# Nanobody designs against a DUF4087 protein from Roseibium

The target is a DUF4087 domain-containing protein from Roseibium, and the sequence used may be just one domain of it. The site is formed mainly by strands and their adjoining loops, mixing aromatic, polar and acidic side chains. The binder is a 113-residue nanobody (VHH), numbered sequentially along its chain with no antibody scheme.

Target sequence: MDGNWKIFRAAGLSVFLTGALGSGWAAAAETRCGWIQNPTPGNWWFTDADETWTIRTQGTPWEPLGMDRIGDISAGDYRKSNGNYGYGCACAEADTSIYEGEPYITAIHSFTQIPLSRCDSDPALAQ

Starting nanobody: QVQLVESGGGLVQPGRSLRLSCAASGYPFSILYMAWYRQAPGKQRELVASIKHNGRTNYADSVKGRFTISRDNGKNTVYLQMNSLKPEDTAVYYCNVLRFGYWGQGTQVTVSS

In silico complex, binder last:
Amino acid sequence: MDGNWKIFRAAGLSVFLTGALGSGWAAAAETRCGWIQNPTPGNWWFTDADETWTIRTQGTPWEPLGMDRIGDISAGDYRKSNGNYGYGCACAEADTSIYEGEPYITAIHSFTQIPLSRCDSDPALAQ
Amino acid sequence: QVQLVESGGGLVQPGRSLRLSCAASGYPFSILYMAWYRQAPGKQRELVASIKHNGRTNYADSVKGRFTISRDNGKNTVYLQMNSLKPEDTAVYYCNVLRFGYWGQGTQVTVSS
Repeated sequence: MDGNWKIFRAAGLSVFLTGALGSGWAAAAETRCGWIQNPTPGNWWFTDADETWTIRTQGTPWEPLGMDRIGDISAGDYRKSNGNYGYGCACAEADTSIYEGEPYITAIHSFTQIPLSRCDSDPALAQ
Repeated sequence: QVQLVESGGGLVQPGRSLRLSCAASGYPFSILYMAWYRQAPGKQRELVASIKHNGRTNYADSVKGRFTISRDNGKNTVYLQMNSLKPEDTAVYYCNVLRFGYWGQGTQVTVSS
């Protein structure tokens, strides 16, 4: 892992209730930028400088919270690789986990598709 | 769809070297995790080496120090340099896109006197 890519983590607890409940939840949201990939129906990955994160695959019953925030990446700046399927470039605020040795995105809090040139010119994504 | 074509296998004597190649097409190569697996007769397919899009590598313990995985993104090709070959390296070697599950047809490596 060539760790010059800065991952900003929100270390604070967010409380949205009207009272000061002192209840703790830790949002481990991290901003990650990289390739958003949908090469075949139902199969989604996100490749940043560190990993290829699984978002979802066909044949499993689960997907990350906030999956719908990704939207239709083919409507943005996008490269086709298989009919209308392909990949784009994006930044996302997301939760991650390693589950049974595999890296996953477990929640998507925000997702912004950005110009392909941002990923094309990033040496950490082309290496 | 991703297509993978392996080459470079053959019959060699112990202690010699081979270089396997895998040409990929149908997906942007520079963002793929590439891997070599092998399968010996009567055994399960095992991971030999992998290389991430960022160039980081991983090796099975049985090949560390003898095998080197590398990639040339300009040629859409991943390589396996196999030095100091031993009879136990005899297997069909498969190129694979890790996590996506695309496989090549395999190339036979036989290490025998």

All structures and binding changes here are a model's predictions, and none has been observed experimentally. The starting nanobody has no reliable pose on the target. Each design mutates the running best and is compared with it.

## CDR3 and CDR1 along the target's strands

Methionine in place of Phe100, in the binder's CDR3, is predicted to strengthen binding. The complex gains a credible pose, with Met100 resting against the target's Pro39 and Trp45. A flexible, unbranched side chain may fit this nonpolar patch more easily than a rigid ring. This design becomes the running best.

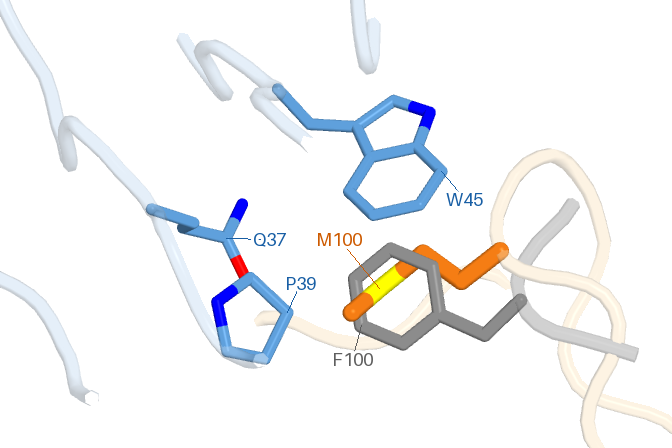
Methionine in place of Phe100 near the target's Gln37, Pro39 and Trp45, with the old side chain gray, the new one orange and target residues blue. Each close-up shows one of several predicted models, with close polar atoms joined by dashes; only those that persist from model to model count as bonds in the text.

The variant with histidine in place of Tyr33, in CDR1, is expected to bind far less strongly. Tyr33 only grazes the target's Glu51, yet with histidine the model cannot place the binder reliably. So light a contact does not explain the loss, and Tyr33 stays.

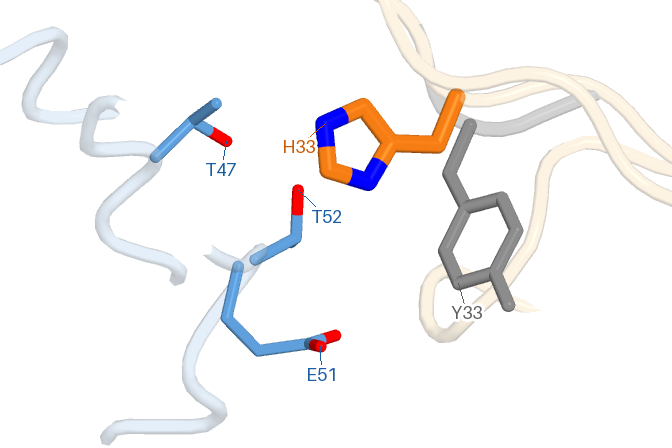
Histidine in place of Tyr33, with the target's Thr47, Glu51 and Thr52.

When asparagine is introduced in place of Ile31, also in CDR1, the modelled complex is much weaker. Ile31 lies against the target's Trp35 and Gln37, while the asparagine variant has no dependable pose. A polar amide is probably a poor substitute for hydrocarbon against the tryptophan ring.

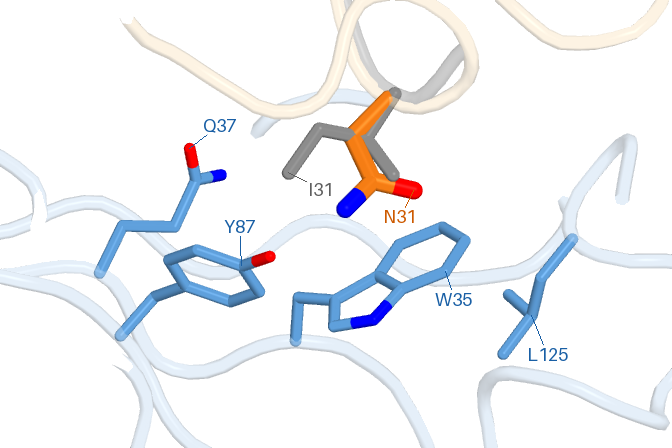
Asparagine in place of Ile31, overlaid on the earlier pose near the target's Trp35, Gln37 and Tyr87.

Proline in place of Arg99 and phenylalanine in place of Met100, both in CDR3, greatly weaken predicted binding. Arg99 forms salt bridges with the target's Glu51 and Glu102 and leans on its Thr52 and Pro103. The variant gives up that side chain along with the methionine at the Pro39 and Trp45 patch, and its placement becomes uncertain.

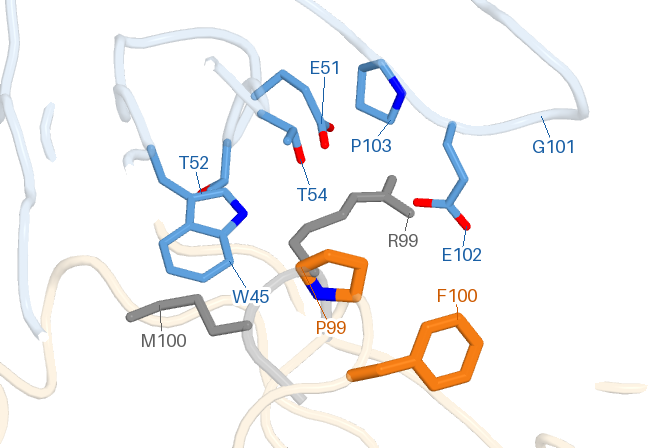
Proline in place of Arg99 and phenylalanine in place of Met100, overlaid on the earlier pose near the target's Trp45, Glu51 and Glu102.

The variant with only proline in place of Arg99 is also expected to bind far less strongly. Proline is thus enough to unsettle the pose even with Met100 present. Besides removing the arginine's contacts, it restricts the backbone and lacks an amide hydrogen, either of which could disturb CDR3. The running best still carries only the Met100 mutation.

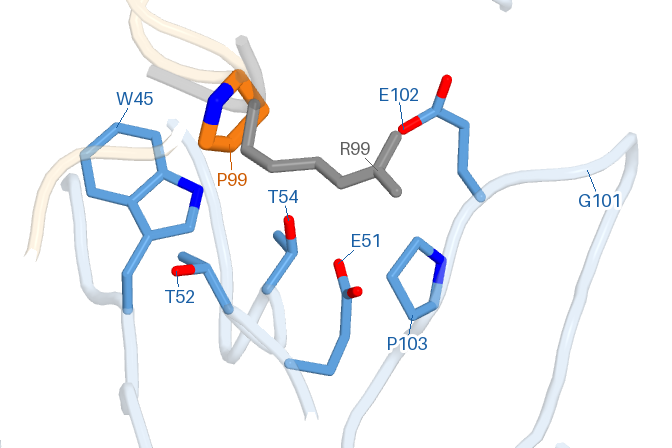
Proline in place of Arg99, overlaid on the earlier pose near the target's Glu51, Thr52, Glu102 and Pro103.

## CDR1 and the surface around the target's Gln37

When tyrosine in place of Ile31 is combined with arginine in place of Lys52, in CDR2, the computed complex is much weaker. Lys52 makes a salt bridge with the target's Glu51, and the variant has no reliable pose. Arginine keeps the charge, so crowding by tyrosine near the target's Trp35 is the likelier cause, though this design cannot separate the two.

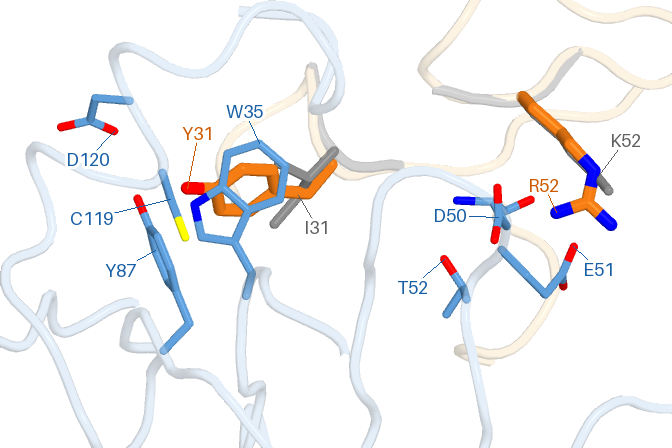
Tyrosine in place of Ile31 and arginine in place of Lys52, overlaid on the earlier pose near the target's Trp35, Asp50 and Glu51.

Valine in place of Tyr27 and glycine in place of Ser30, both in CDR1, weaken predicted binding and leave the pose in doubt. Tyr27 hydrogen-bonds to the target's Gln37 and lies against its Gln37, Pro39, Ser81 and Tyr87, whereas Ser30 only brushes the target's Leu125 and Ala126. Valine lacks the ring and hydroxyl, and glycine may also loosen the loop.

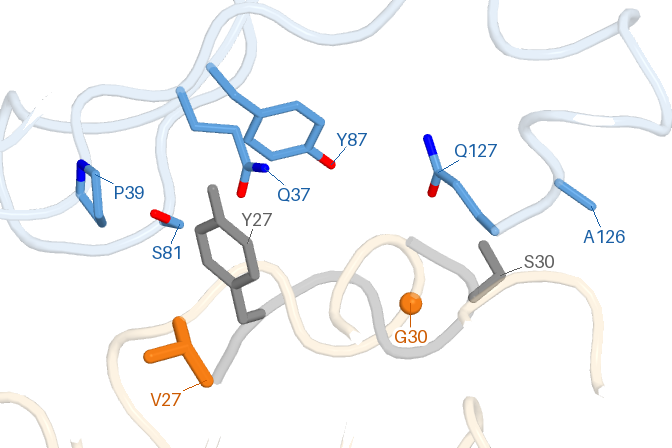
Valine in place of Tyr27 and glycine in place of Ser30, with the target's Gln37, Ser81, Tyr87 and Ala126.

The variant with methionine in place of Tyr27 and valine in place of Ile31 is expected to bind far less strongly. Both original residues touch the target's Gln37, and without them no convincing pose emerges. Methionine cannot supply the tyrosine's hydroxyl, and valine offers the target's Trp35 less surface, so either could contribute.

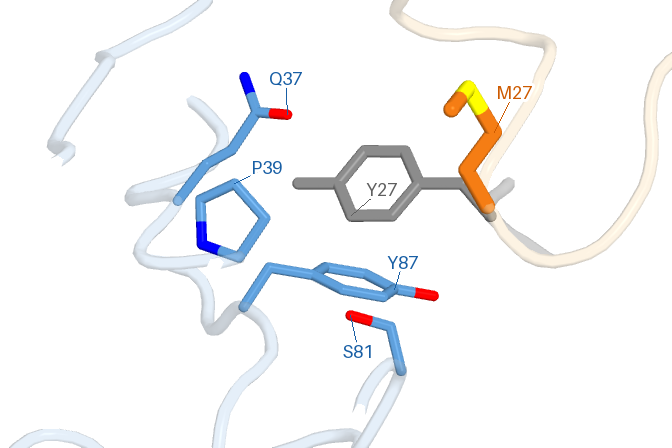
Methionine in place of Tyr27, overlaid on the earlier pose near the target's Gln37, Pro39, Ser81 and Tyr87.

When proline is introduced in place of Gly26 in CDR1, with arginine in place of Tyr102 in CDR3, the modelled complex is much weaker and loses its defined pose. Gly26 just reaches the target's Ser81, and the binder's Tyr102 skims the target's Pro39 and Thr40. These marginal contacts explain little, so altered loop shape is one possibility.

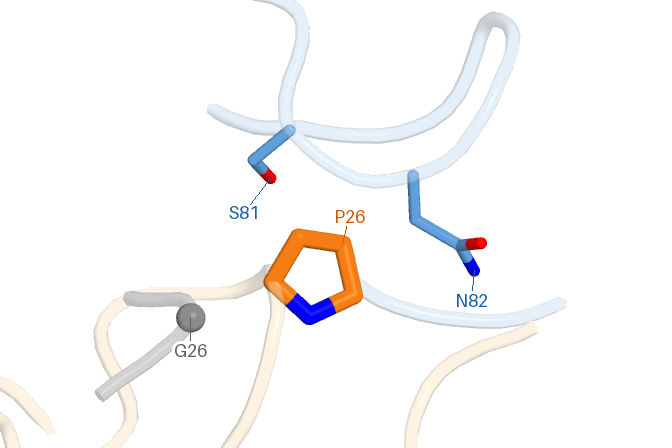
Proline in place of Gly26, with the target's Ser81 and Asn82.

Glycine in place of Tyr27 and valine in place of Ile31 sharply weaken predicted binding, and the binder cannot be placed with confidence. Glycine removes the whole side chain that spans the target's Gln37, Pro39, Ser81 and Tyr87. The shorter residue at 31 may add to the loss.

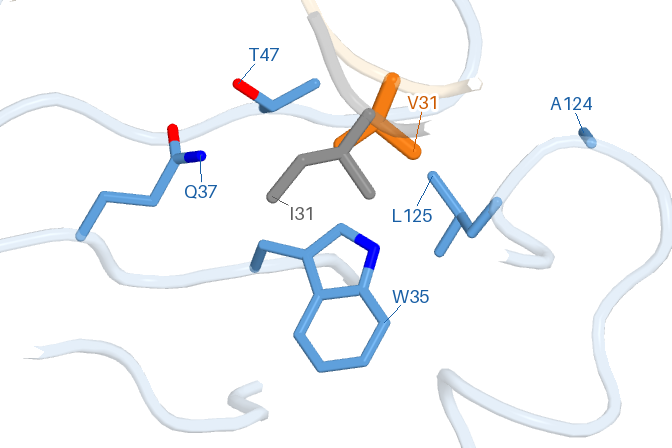
Valine in place of Ile31, with the target's Trp35, Gln37 and Thr47.

The variant with leucine in place of both Ile31 and Met100 is expected to bind less strongly, although it holds a pose. Leu31 keeps the target's Trp35 and Gln37 and adds its Thr47, while Leu100 still meets its Pro39 and Trp45. The binder's His53 gains a hydrogen bond to the target's Thr52. However, the binder's Tyr27 stops packing against the target's Gln37, and Arg99 leaves the target's Pro103. Similar chemistry seems to preserve local contacts while a different shape shifts the neighbours. Neither leucine is kept.

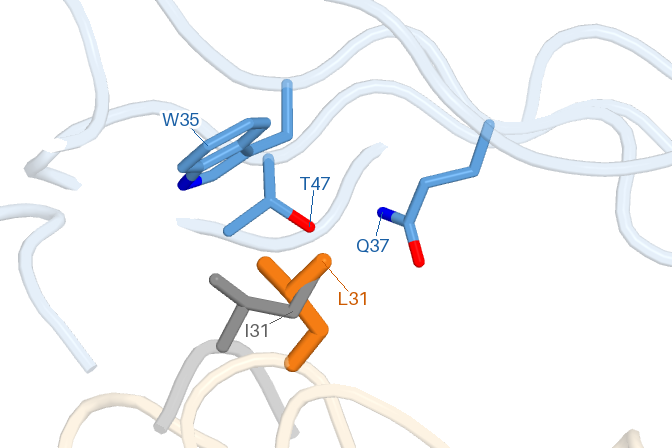
Leucine in place of Ile31, with the target's Trp35, Gln37 and Thr47.

## Contacts near the target's Pro39

When isoleucine in place of Tyr33 is paired with glutamate in place of Met100, the computed complex is much weaker, with no trustworthy pose. Tyr33 has only its light touch on the target's Glu51 to lose. Glutamate brings a charge to the nonpolar patch at the target's Pro39 and Trp45, a plausible penalty that is not tested alone.

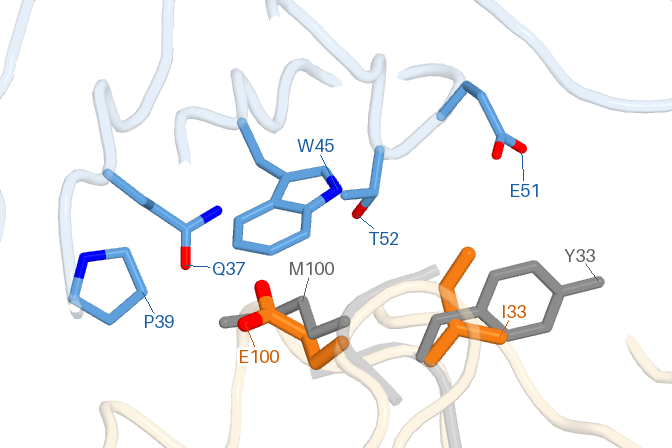
Glutamate in place of Met100 and isoleucine in place of Tyr33, overlaid on the earlier pose near the target's Pro39, Trp45 and Glu51.

Arginine in place of Gly26 and aspartate in place of Tyr102 greatly weaken predicted binding and leave no settled pose. Again, the faint original contacts with the target's Ser81, Pro39 and Thr40 do not account for the result. Both designs that change this pair lose a glycine and put a charge at 102, and either could matter. Met100 remains the only mutation carried forward.

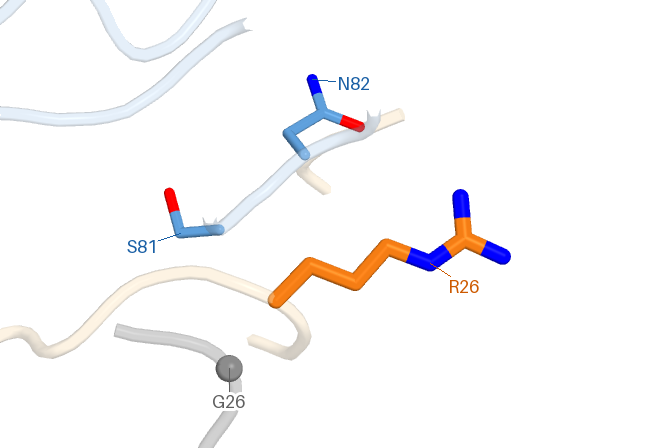
Arginine in place of Gly26, with the target's Ser81 and Asn82.

## Around the target's Glu51 and Thr52

The variant with threonine in place of Pro28, in CDR1, and arginine in place of Lys52 is expected to bind more strongly. Thr28 keeps the proline's packing against the target's Tyr87 and adds a hydrogen bond to it. Arg52 retains the salt bridge to the target's Glu51 and also bonds to the backbone of its Asp50, as the binder's Arg56 now does. Both mutations add hydrogen-bond donors while preserving a contact, so neither can take sole credit. This design becomes the running best, and it suggests that Tyr31 was the problem in the earlier pairing with Arg52.

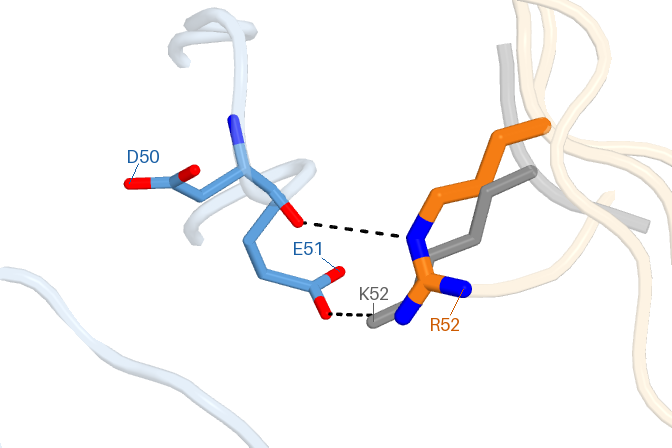
Arginine in place of Lys52, with the target's Asp50 and Glu51.

When glutamine is introduced in place of His53 in CDR2, with methionine in place of Arg99, the modelled complex is much weaker and its pose uncertain. His53 sits against the target's Thr47 and Leu125 and hydrogen-bonds to the backbone of its Asp48. Arg99 has its earlier salt bridges and packing, plus a backbone hydrogen bond to the target's Trp45. Losing the ring at 53, the polar group at 99, or both could be responsible.

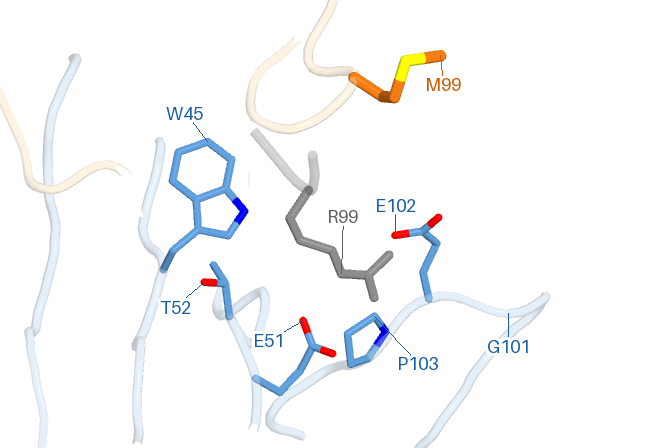
Methionine in place of Arg99, overlaid on the earlier pose near the target's Trp45, Glu51 and Glu102.

Arginine in place of Tyr27 and phenylalanine in place of Tyr33 sharply weaken predicted binding, and the binder adopts a different pose. Arg27 finds no lasting target contact to replace the tyrosine's hold around the target's Gln37. Phe33 rests on the target's Trp45 and Thr52, where Tyr33 only grazed its Glu51 and Thr52. That new packing apparently cannot make up for what the rearrangement loses.

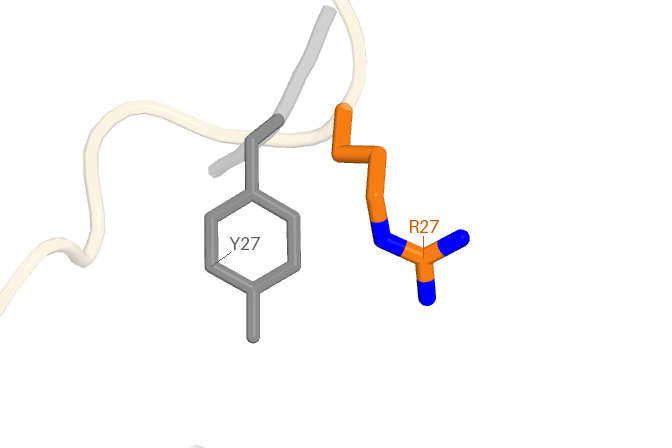
Arginine in place of Tyr27, with the old binder overlaid on the new pose and no target residue near enough to draw.

The variant with asparagine in place of Tyr33 and histidine in place of Arg99 is expected to bind far more strongly. Asn33 turns a glancing contact into a hydrogen bond with the target's Thr52. His99 lies against the target's Trp45 and Thr52, giving up the arginine's salt bridges, backbone hydrogen bond and contact with the target's Pro103. Elsewhere, the binder's Gln1 gains hydrogen bonds to the target's Ser81 and Asn82, and Thr28 gains one to its Arg79, while Arg52 loses its bond to the target's Asp50. The smaller side chains may let the binder seat more closely, though their separate effects are unknown. Both mutations are kept.

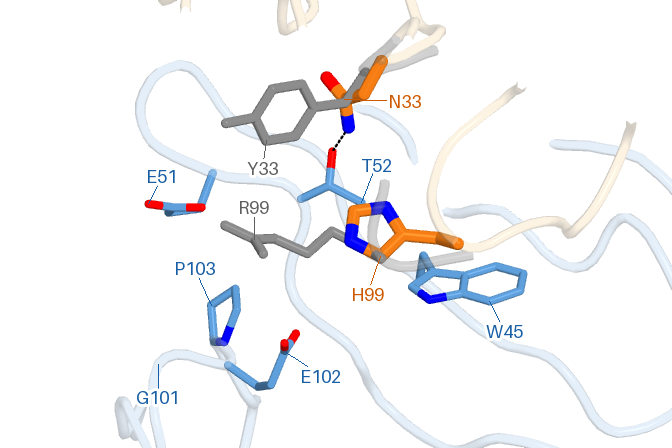
Histidine in place of Arg99 and asparagine in place of Tyr33, with the target's Trp45, Glu51 and Thr52.

## The whole interface

That design is the best overall, carrying Thr28, Asn33, Arg52, His99 and Met100. Its interface is modelled with confidence, and its predicted binding is far stronger than the starting nanobody's.

Final nanobody: QVQLVESGGGLVQPGRSLRLSCAASGYTFSILNMAWYRQAPGKQRELVASIRHNGRTNYADSVKGRFTISRDNGKNTVYLQMNSLKPEDTAVYYCNVLHMGYWGQGTQVTVSS

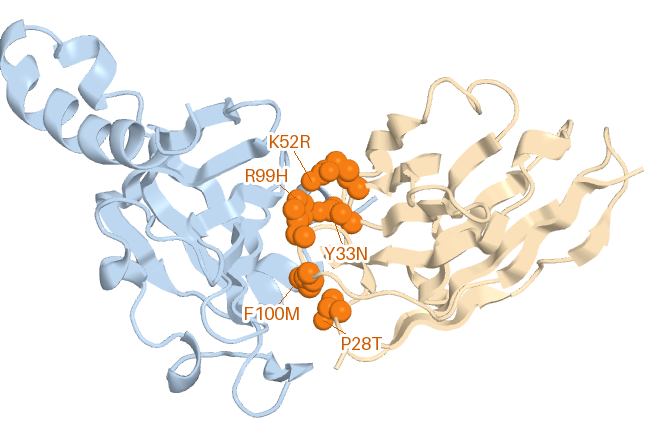
The final complex, with the target pale blue, the binder pale orange and side chains that differ from the start as orange spheres.

The predictions favor nonpolar contact at the target's tryptophans. The binder's Met100 covers Pro39 and Trp45, and its Ile31 meets Trp35, Thr47 and Tyr87. Shape seems to matter too, since methionine outperforms phenylalanine at 100 and the double leucine design falls short.

In CDR1, they favor side chains that both pack and hydrogen-bond. Tyr27 bonds to the target's Gln37 and lies on its Ser81 and Tyr87, while Thr28 bonds to its Arg79 and Tyr87. The framework's Gln1 extends this edge to the target's Ser81 and Asn82.

At the target's acidic loop, they favor positive charge and hydrogen-bond donors in CDR2. Arg52 and Arg56 pair with the target's Glu51, while His53, Asn54 and Arg56 bond to the backbone of its Asp48, Ala49 and Asp50, respectively. Around the target's Thr52, the compact polar pair Asn33 and His99 is preferred to tyrosine and arginine, even at the cost of salt bridges.

The predictions argue against asparagine at binder position 31, histidine at 33 and proline at 99, each unfavorable alone. On evidence from paired mutations only, they also discourage replacing Tyr27, putting a large ring at 31 or a negative charge at 100, and changing Gly26 and Tyr102 together.